The target is a GntR family transcriptional regulator from Mageeibacillus indolicus.

Target sequence: MFAIDFRSREPIYMQIKQQIIKLILTGVLKEDEQLPTVRQVSLDLNVNPNTVQKAYQQLDEAGFIYSLTGKGSFIAPLKNKNEVIERKITQELSKGVSQALTYDYTPKKIHEKTDECIDDWKNRNA

Starting nanobody (VHH) sequence: QVKLEESGGGSVQTGGSLRLTCAASGRTFILQNSGWFRQAPGKEREFVSGITWSRGNTGYADSVKGRFTISRDNAKNTVDLQMNSLKPEDTAIYYCAAGPAFFLGRTPSFYAYWGQGTQVTVSS

Structure prediction before any mutation:
């Protein structure tokens, strides 16, 4: 989901950060592309600029964006993009696998359910 | 996976009005922003107006502010641009754009999906 949920318990700055990371990892935002300014995003979302600034600062510290004084913020070259994607997918799958094992699913049944989920996704997105 | 189709273009006299409509089909649930860009002969494609899904916040280029109004209909998956008080300098091909970003990009690179364009001609 590429949406900011203003009713969510998750802080808005965290959602902004995560959504920008998703846009980078899926290729919507490309290396060296200039991000909108903090002010522009603040106006687009009707949120406090400090919230957007916090998200941008954390993205910069994590190496997803870089800043050029007087020029703005830009998408950083991401050397480890595949590693970032791998880690994220592993974390999400691990949550599902852990729950299945807690309910005594066998590895075979987990594989079968995973195949079903893949097929369901293909049917919805075909 | 998302298809955008513009309609409503045409020719009008200076001072006239036109309403452009952009209809989205396909996997429209991934769209978080929509906008209109235009390209006059010999010029670069430029931002005209945009709207976000989250709060419906709108943005306008300075050259059209007060004359153009963008609106959307989530049930119909359409985004409209009402253009009033048209001027010869508004003559251009108008393109609908949309994408998954939660903010309004004012450059074309921020939009993943584009329509084919519709001609607007404003005569003296």
């Amino acid at each position: 989901m590429f949406a900011i949920d203003f009713r969510s318990r998750e802080p808005i700055y965290m959602q902004i950060k995560q959504q920008i990371i998703k846009l980078i990892l899926t290729g919507v935002l490309k290396e060296d592309e200039q991000l909108p300014t903090v002010r522009q995003v603040s106006l687009d979302l009707n949120v406090n600029p400090n919230t957007v600034q916090k998200a941008y600062q954390q993205l910069d510290e994590a190496g997803f964006i870089y800043s050029l004084t007087g020029k703005g913020s830009f998408i950083a070259p991401l050397k480890n993009k595949n590693e970032v994607i791998e880690r994220k997918i592993t974390q999400e799958l691990s949550k599902g696998v852990s729950q299945a094992l807690t309910y005594d699913y066998t590895p075979k049944k987990i594989h079968e359910k995973t195949d079903e989920c893949i097929d369901d996704w293909k049917n919805r997105n075909a | 996976q998302v298809k955008l189709e513009e309609s409503g273009g045409g020719s009008v006299q200076t001072g006239g009005s036109l309403r452009l409509t952009c209809a989205a089909s396909g996997r429209t649930f991934i769209l978080q922003n929509s906008g209109w860009f235009r390209q006059a002969p010999g010029k670069e494609r430029e931002f005209v107006s945009g709207i976000t899904w989250s709060r419906g916040n709108t943005g306008y280029a300075d050259s059209v502010k007060g004359r153009f109004t963008i609106s959307r209909d989530n049930a119909k998956n359409t985004v409209d641009l009402q253009m009033n008080s048209l001027k010869p300098e508004d003559t251009a091909i108008y393109y609908c754009a949309a994408g998954p970003a939660f903010f309004l990009g004012r450059t074309p690179s921020f939009y993943a999906y584009w329509g084919q364009g519709t001609q607007v001609t404003v005569s003296s």

All structures and effects on binding described here are computed, and none has been tested by experiment.

Round 1 makes the swap P100T in the binder's CDR3 (numbering is sequential along each chain), and predicted binding to the target is improved. The proline rests against target F2, L23 and V28, whereas threonine only grazes L23 and V28. The benefit may arise elsewhere: binder Q32 gains hydrogen bonds to the backbone of target M1 and A3, and binder T52 meets target D44, although binder N57 loses its bond to the D44 backbone. Removing the rigid proline perhaps lets the loops settle differently. This design becomes the reference, on which further swaps are made and judged.

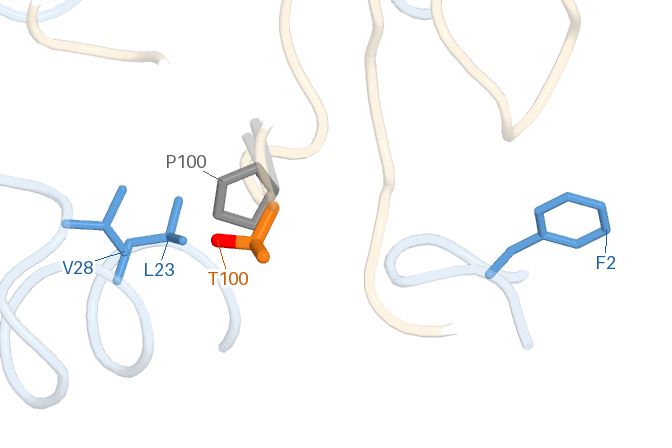
P100T, with the old side chain in gray, the new one in orange, and target F2, L23 and V28 in blue. In every panel, a dashed line is a polar contact in that particular model; only those that persist from model to model count as bonds in the text.

In round 2, Q32A in CDR1 is predicted to be very harmful to binding. Glutamine lies against target F2 and A3 and hydrogen bonds to the backbone of M1 and A3. Alanine has neither the reach nor the amide for this, a likely reason that the variant cannot be placed reliably on the target. Q32 stays.

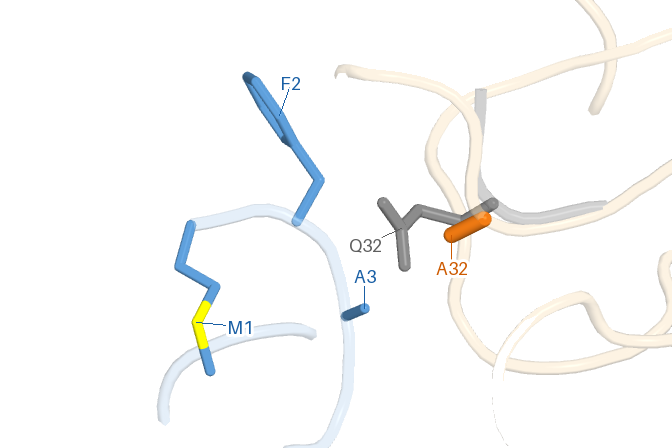
Q32A beside target M1, F2 and A3.

The computed outcome of round 3, T107R in CDR3, is a gain in binding. Threonine makes no consistent contact, but the longer arginine reaches target Q34, lying against it and hydrogen bonding to its backbone. Binder F110 also gains contact with target P36, while binder T52 eases away from target D44. Putting an idle position to work probably explains the gain, and R107 joins the reference.

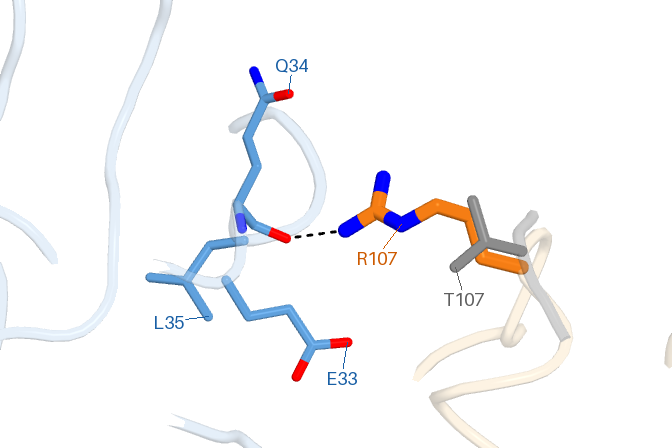
T107R with target E33, Q34 and L35.

Under F110S, the CDR3 swap of round 4, predicted binding is severely impaired. The phenylalanine ring covers target L29, E33 and P36, and with serine no dependable bound arrangement emerges. A small polar side chain seems a poor substitute on this largely nonpolar patch, so F110 is retained.

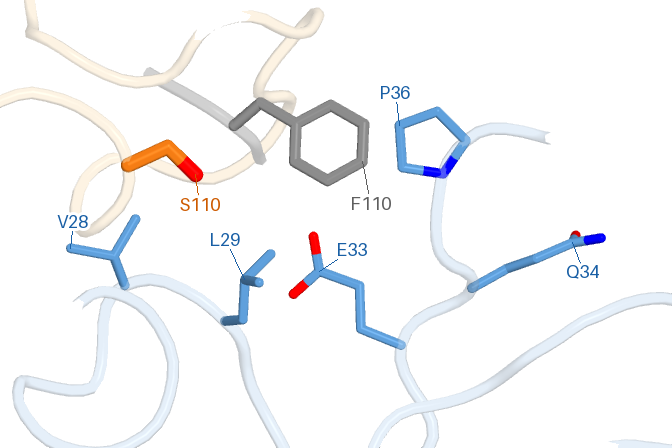
F110S among target V28, L29, E33, Q34 and P36.

Round 5 pairs N57R in CDR2 with R106T in CDR3, a combination predicted to be harmful to binding. Binder R106 touches target Q40 and forms a salt bridge with D44, and threonine does neither. The new R57 makes its own salt bridge with target D44 but lacks the asparagine's hydrogen bond to the L43 backbone. Nearby contacts shift too: binder R55 gains target L45, while binder F103 and L104 no longer press against target D44. Neither swap can be blamed alone, and both are dropped.

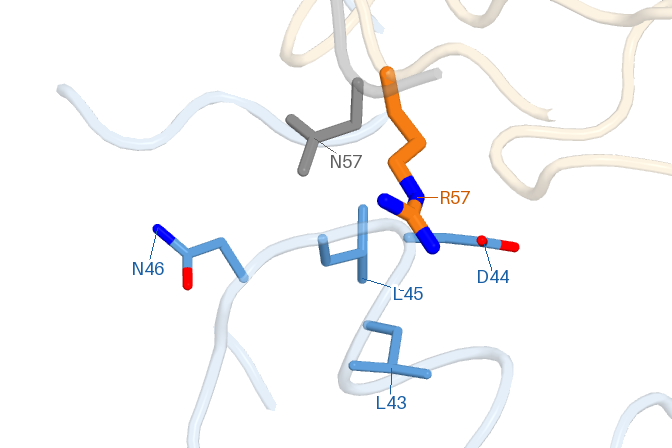
N57R with target L43, D44, L45 and N46.

In round 6, the expected outcome of T52V in CDR2 is a gain in binding. Threonine brushes target D44, and valine brushes both D44 and L45. Elsewhere, binder S54 gains contact with target F2, and binder F29 loses contact with target N125. These small shifts explain little, though replacing a hydroxyl with a methyl group may suit the neighboring target leucine. V52 is carried forward.

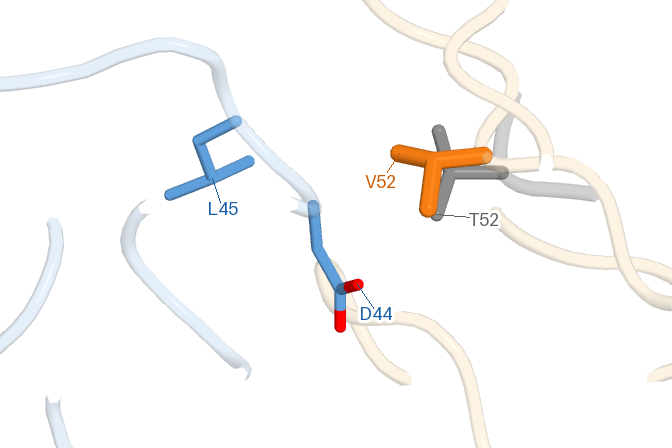
T52V next to target D44 and L45.

Round 7 tries F103W in CDR3, and modeled binding is impaired. Phenylalanine contacts target L23, P36 and D44, and the larger tryptophan keeps these while adding I20 and L29. The only loss is between binder R27 and target N125, so the local contacts do not account for the result. Touching more of the target does not guarantee a better design, and the reference keeps F103.

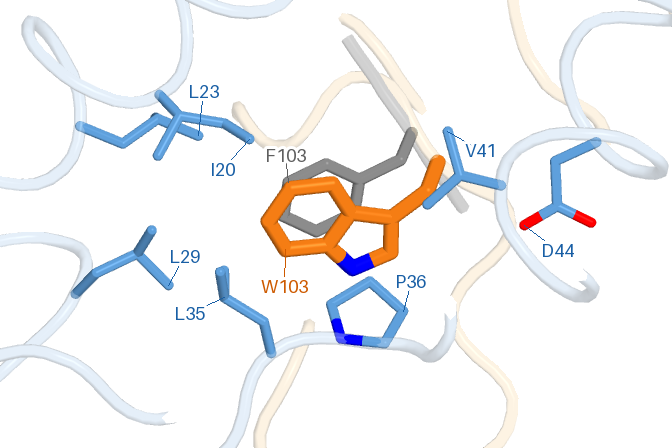
F103W amid target I20, L23, L29, P36 and D44.

For predicted binding, S54I in CDR2 is harmful in round 8. Serine touches target F2, while isoleucine spreads across F2, I4 and F6, and binder F110 gains contact with target E33. A nonpolar side chain looks well matched to its neighbors here, and the contacts leave the setback unexplained. The branched isoleucine might strain the loop. S54 remains.

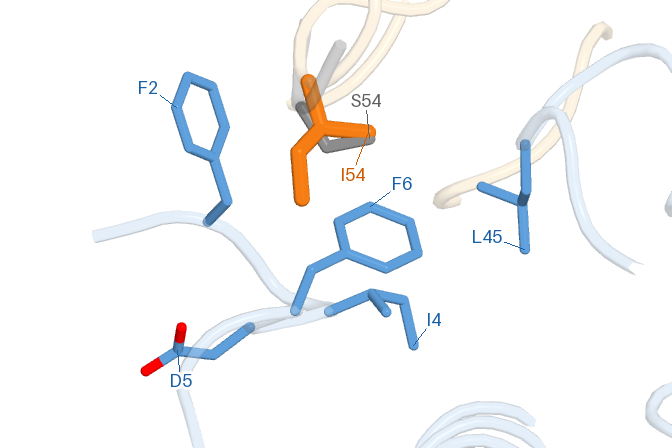
S54I facing target F2, I4, D5, F6 and L45.

The predicted outcome of round 9, F29D in CDR1, is no real change in binding. Phenylalanine only skims target R124, and aspartate finds no stable partner despite the opposite charge nearby. Binder R27 also loses some contact with target N125. Binder position 29 appears to contribute little, and the swap is not adopted.

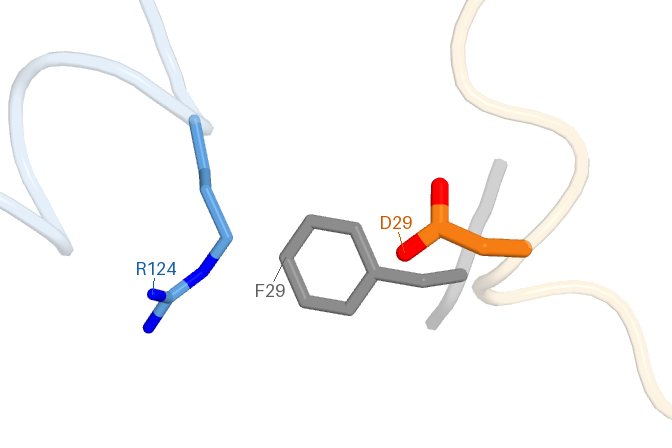
F29D near target R124.

Round 10 combines F103W and R106Y in CDR3, and predicted binding is greatly impaired. In the reference, binder F103 sits against target L23, P36 and D44, and binder R106 forms a salt bridge with that same aspartate. The variant yields no trustworthy complex. Tyrosine cannot supply the positive charge, which may add to the cost already seen for tryptophan, but its effect is not isolated. Neither swap is kept.

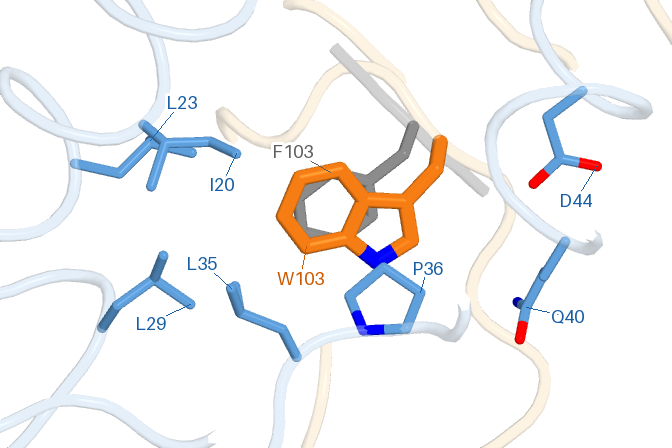
F103W with target I20, L23, L29, P36, Q40 and D44.

In round 11, R27N in CDR1 and A101V in CDR3 are together predicted to benefit binding. Asparagine keeps the arginine's hydrogen bond to target N125 while giving up its broader contact with R124 and N125. Valine fits against target L23, which alanine hardly reaches. Better nonpolar contact is a plausible contribution, but the credit belongs to the pair, and both enter the reference.

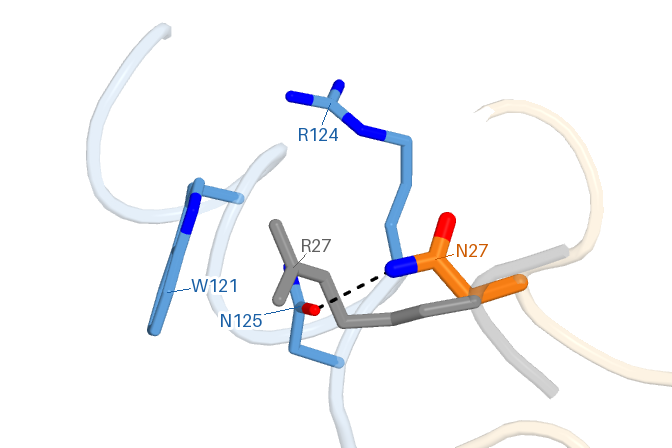
R27N alongside target W121, R124 and N125.

The computed outcome of L104F, the CDR3 swap of round 12, is a large loss of binding. Leucine lies against target D44 and hydrogen bonds to it through its own backbone. Phenylalanine could in principle make the same bond, yet the variant has no convincing placement on the target. Its wider, stiffer ring may keep the backbone from approaching closely enough. L104 stays.

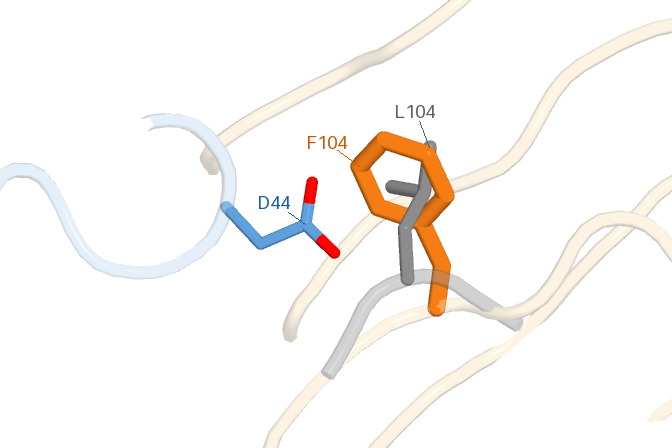
L104F laid onto the earlier design's pose, beside target D44.

Round 13 applies F103W to the updated reference, and predicted binding is preserved. Here phenylalanine contacts target P36 and D44, and tryptophan adds I20, L23, L29 and L35. As in round 7, the wider footprint brings no advantage, although this time it carries no evident penalty. The cost of a swap apparently depends on the surrounding sequence, which now includes binder N27 and V101. The reference is unchanged.

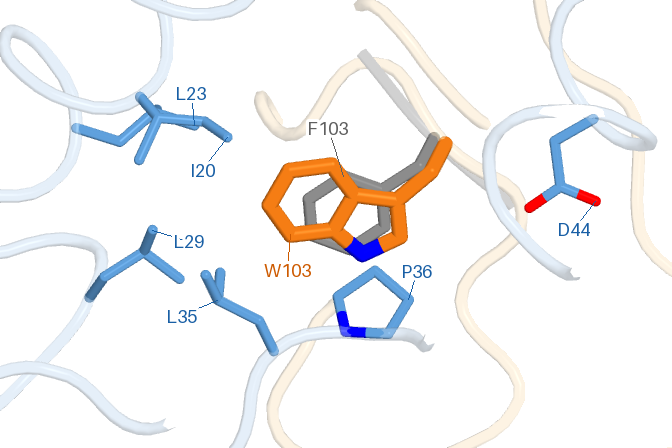
F103W surrounded by target I20, L23, L29, L35, P36 and D44.

In round 14, N57R together with F103W is expected to be harmful to binding. Arginine keeps the hydrogen bond to the target L43 backbone, leans on L43 and D44, and forms a salt bridge with D44. Tryptophan gains target L23, L29 and L35 but leaves D44. Among the neighboring changes, binder W53 loses target F2, binder R55 loses its bond to the target N46 backbone, and binder L104 no longer rests on target D44. These losses may outweigh the additions, and the pair is set aside.

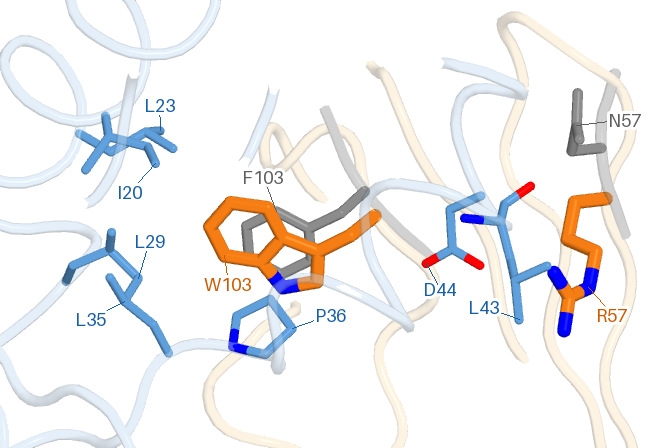
F103W and N57R with target L23, L29, L35, P36, L43 and D44.

Round 15 makes Q32N in CDR1 and R55G in CDR2, and the predicted outcome is a heavy loss of binding. Binder Q32 hydrogen bonds to the backbone of target M1 and A3. Binder R55 does likewise at target L45 and N46 while lying against F6. Asparagine shortens the first side chain by a carbon, glycine removes the second, and the variant's position on the target becomes uncertain. Either change could be responsible, and both are discarded.

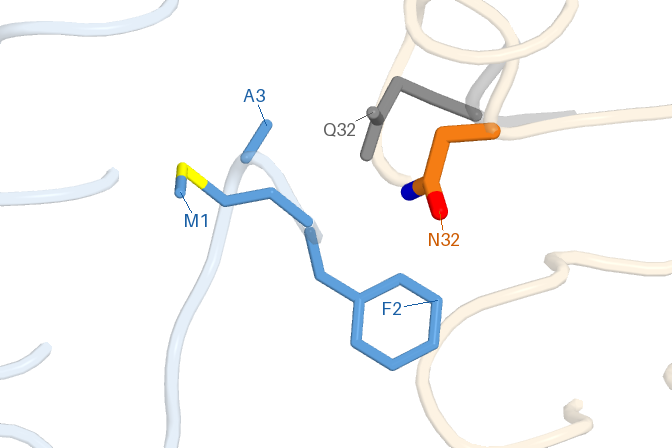
Q32N laid onto the earlier design's pose, with target M1, F2 and A3.

Under N57R alone, in round 16, modeled binding is sharply impaired. Arginine retains the bond to the target L43 backbone and touches L43 and D44, here without a salt bridge. Binder R55 loses its bond to the target L45 backbone, and binder F103 loses contact with target D44. Rounds 5 and 14 also fare poorly even with the salt bridge, which suggests that the long side chain disturbs its neighbors whether or not its charge is paired. N57 is retained.

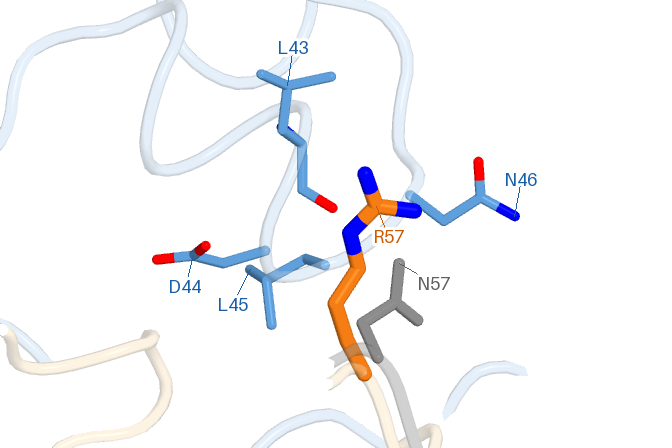
N57R beside target L43, D44, L45 and N46.

Round 17 returns to F29D, which is inconsequential for predicted binding. In this reference the phenylalanine does rest against target R124, while aspartate leaves it and just grazes target M1. Giving up even this firmer contact makes little difference, in agreement with round 9. The reference keeps F29.

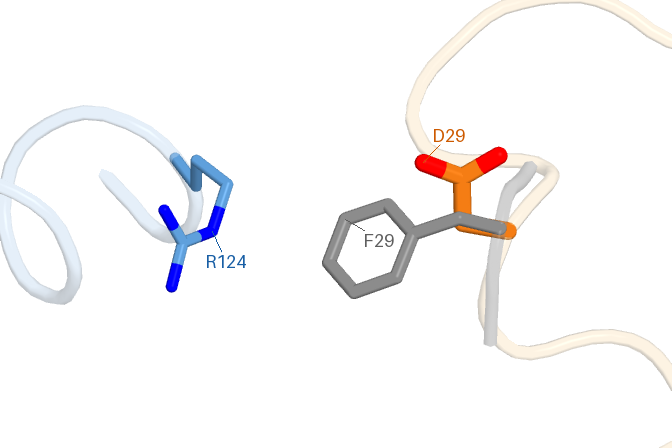
F29D shown with target R124.

In round 18, the computed outcome of F29D with N57R is a large loss of binding. Aspartate again trades target R124 for a faint touch on M1, and arginine again sits against target L43 and D44. Binder R55 loses its hydrogen bonds to the backbone of both target L45 and N46. Because F29D alone is neutral and N57R alone is very damaging on this same reference, the arginine is the likely cause. Neither swap is adopted.

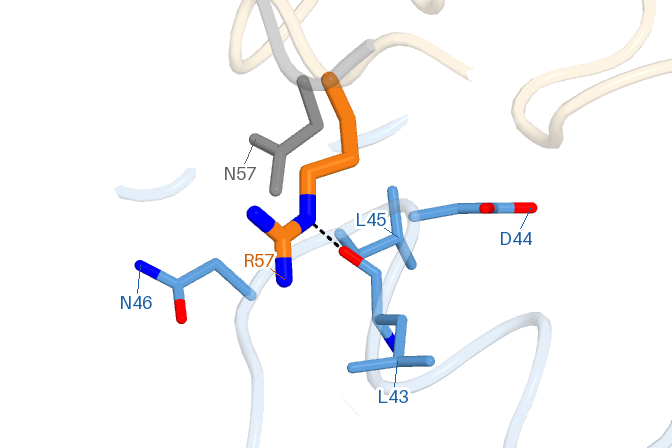
N57R near target L43, D44, L45 and N46.

The best design is therefore the reference established in round 11. It carries R27N, T52V, P100T, A101V and T107R, its interface is modeled with confidence, and it is predicted to bind far better than the starting nanobody.

Final sequence: QVKLEESGGGSVQTGGSLRLTCAASGNTFILQNSGWFRQAPGKEREFVSGIVWSRGNTGYADSVKGRFTISRDNAKNTVDLQMNSLKPEDTAIYYCAAGTVFFLGRRPSFYAYWGQGTQVTVSS

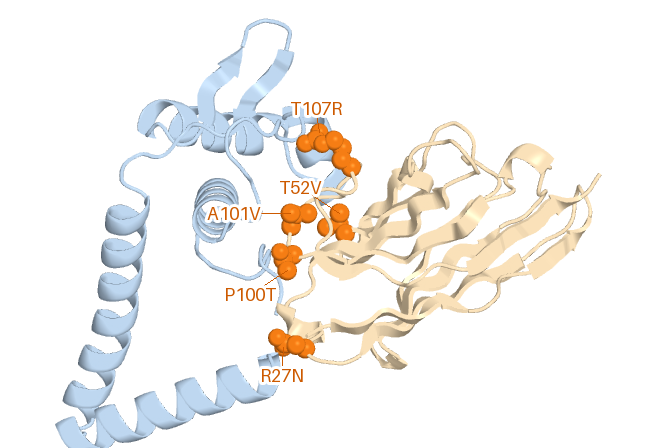
The whole final complex, with the target in pale blue, the binder in pale orange, and side chains that differ from the start as orange spheres.

Against this target, the predictions favor a nonpolar CDR3 surface flanked by well-placed polar contacts. Binder F102, which no round varies, nestles among target I4, I16, Q19, I20, L23 and L45. Around it, binder V101 meets target L23, binder F103 meets target P36, and binder F110 meets target L29. Position 110 does much better with its ring than with serine, and position 104 much better with leucine than with a ring. Threonine is preferred to proline at binder position 100, and valine to threonine at 52.

Much of the polar recognition is directed at the target's backbone, where binder Q32 bonds to M1 and A3, binder R55 to L45 and N46, binder N57 to L43, and binder R107 to Q34. In the final model, binder R106 and R107 also pair with the acidic target residues D44 and E33, respectively. The predictions favor keeping these amides and arginines, with the most direct evidence at binder positions 32, 57 and 107, while position 29 accepts either phenylalanine or aspartate. They argue against cutting Q32 back to alanine and against adding bulk merely to touch more of the target: on the binder, arginine at 57 and isoleucine at 54 weaken predicted binding, and tryptophan at 103 is at best neutral.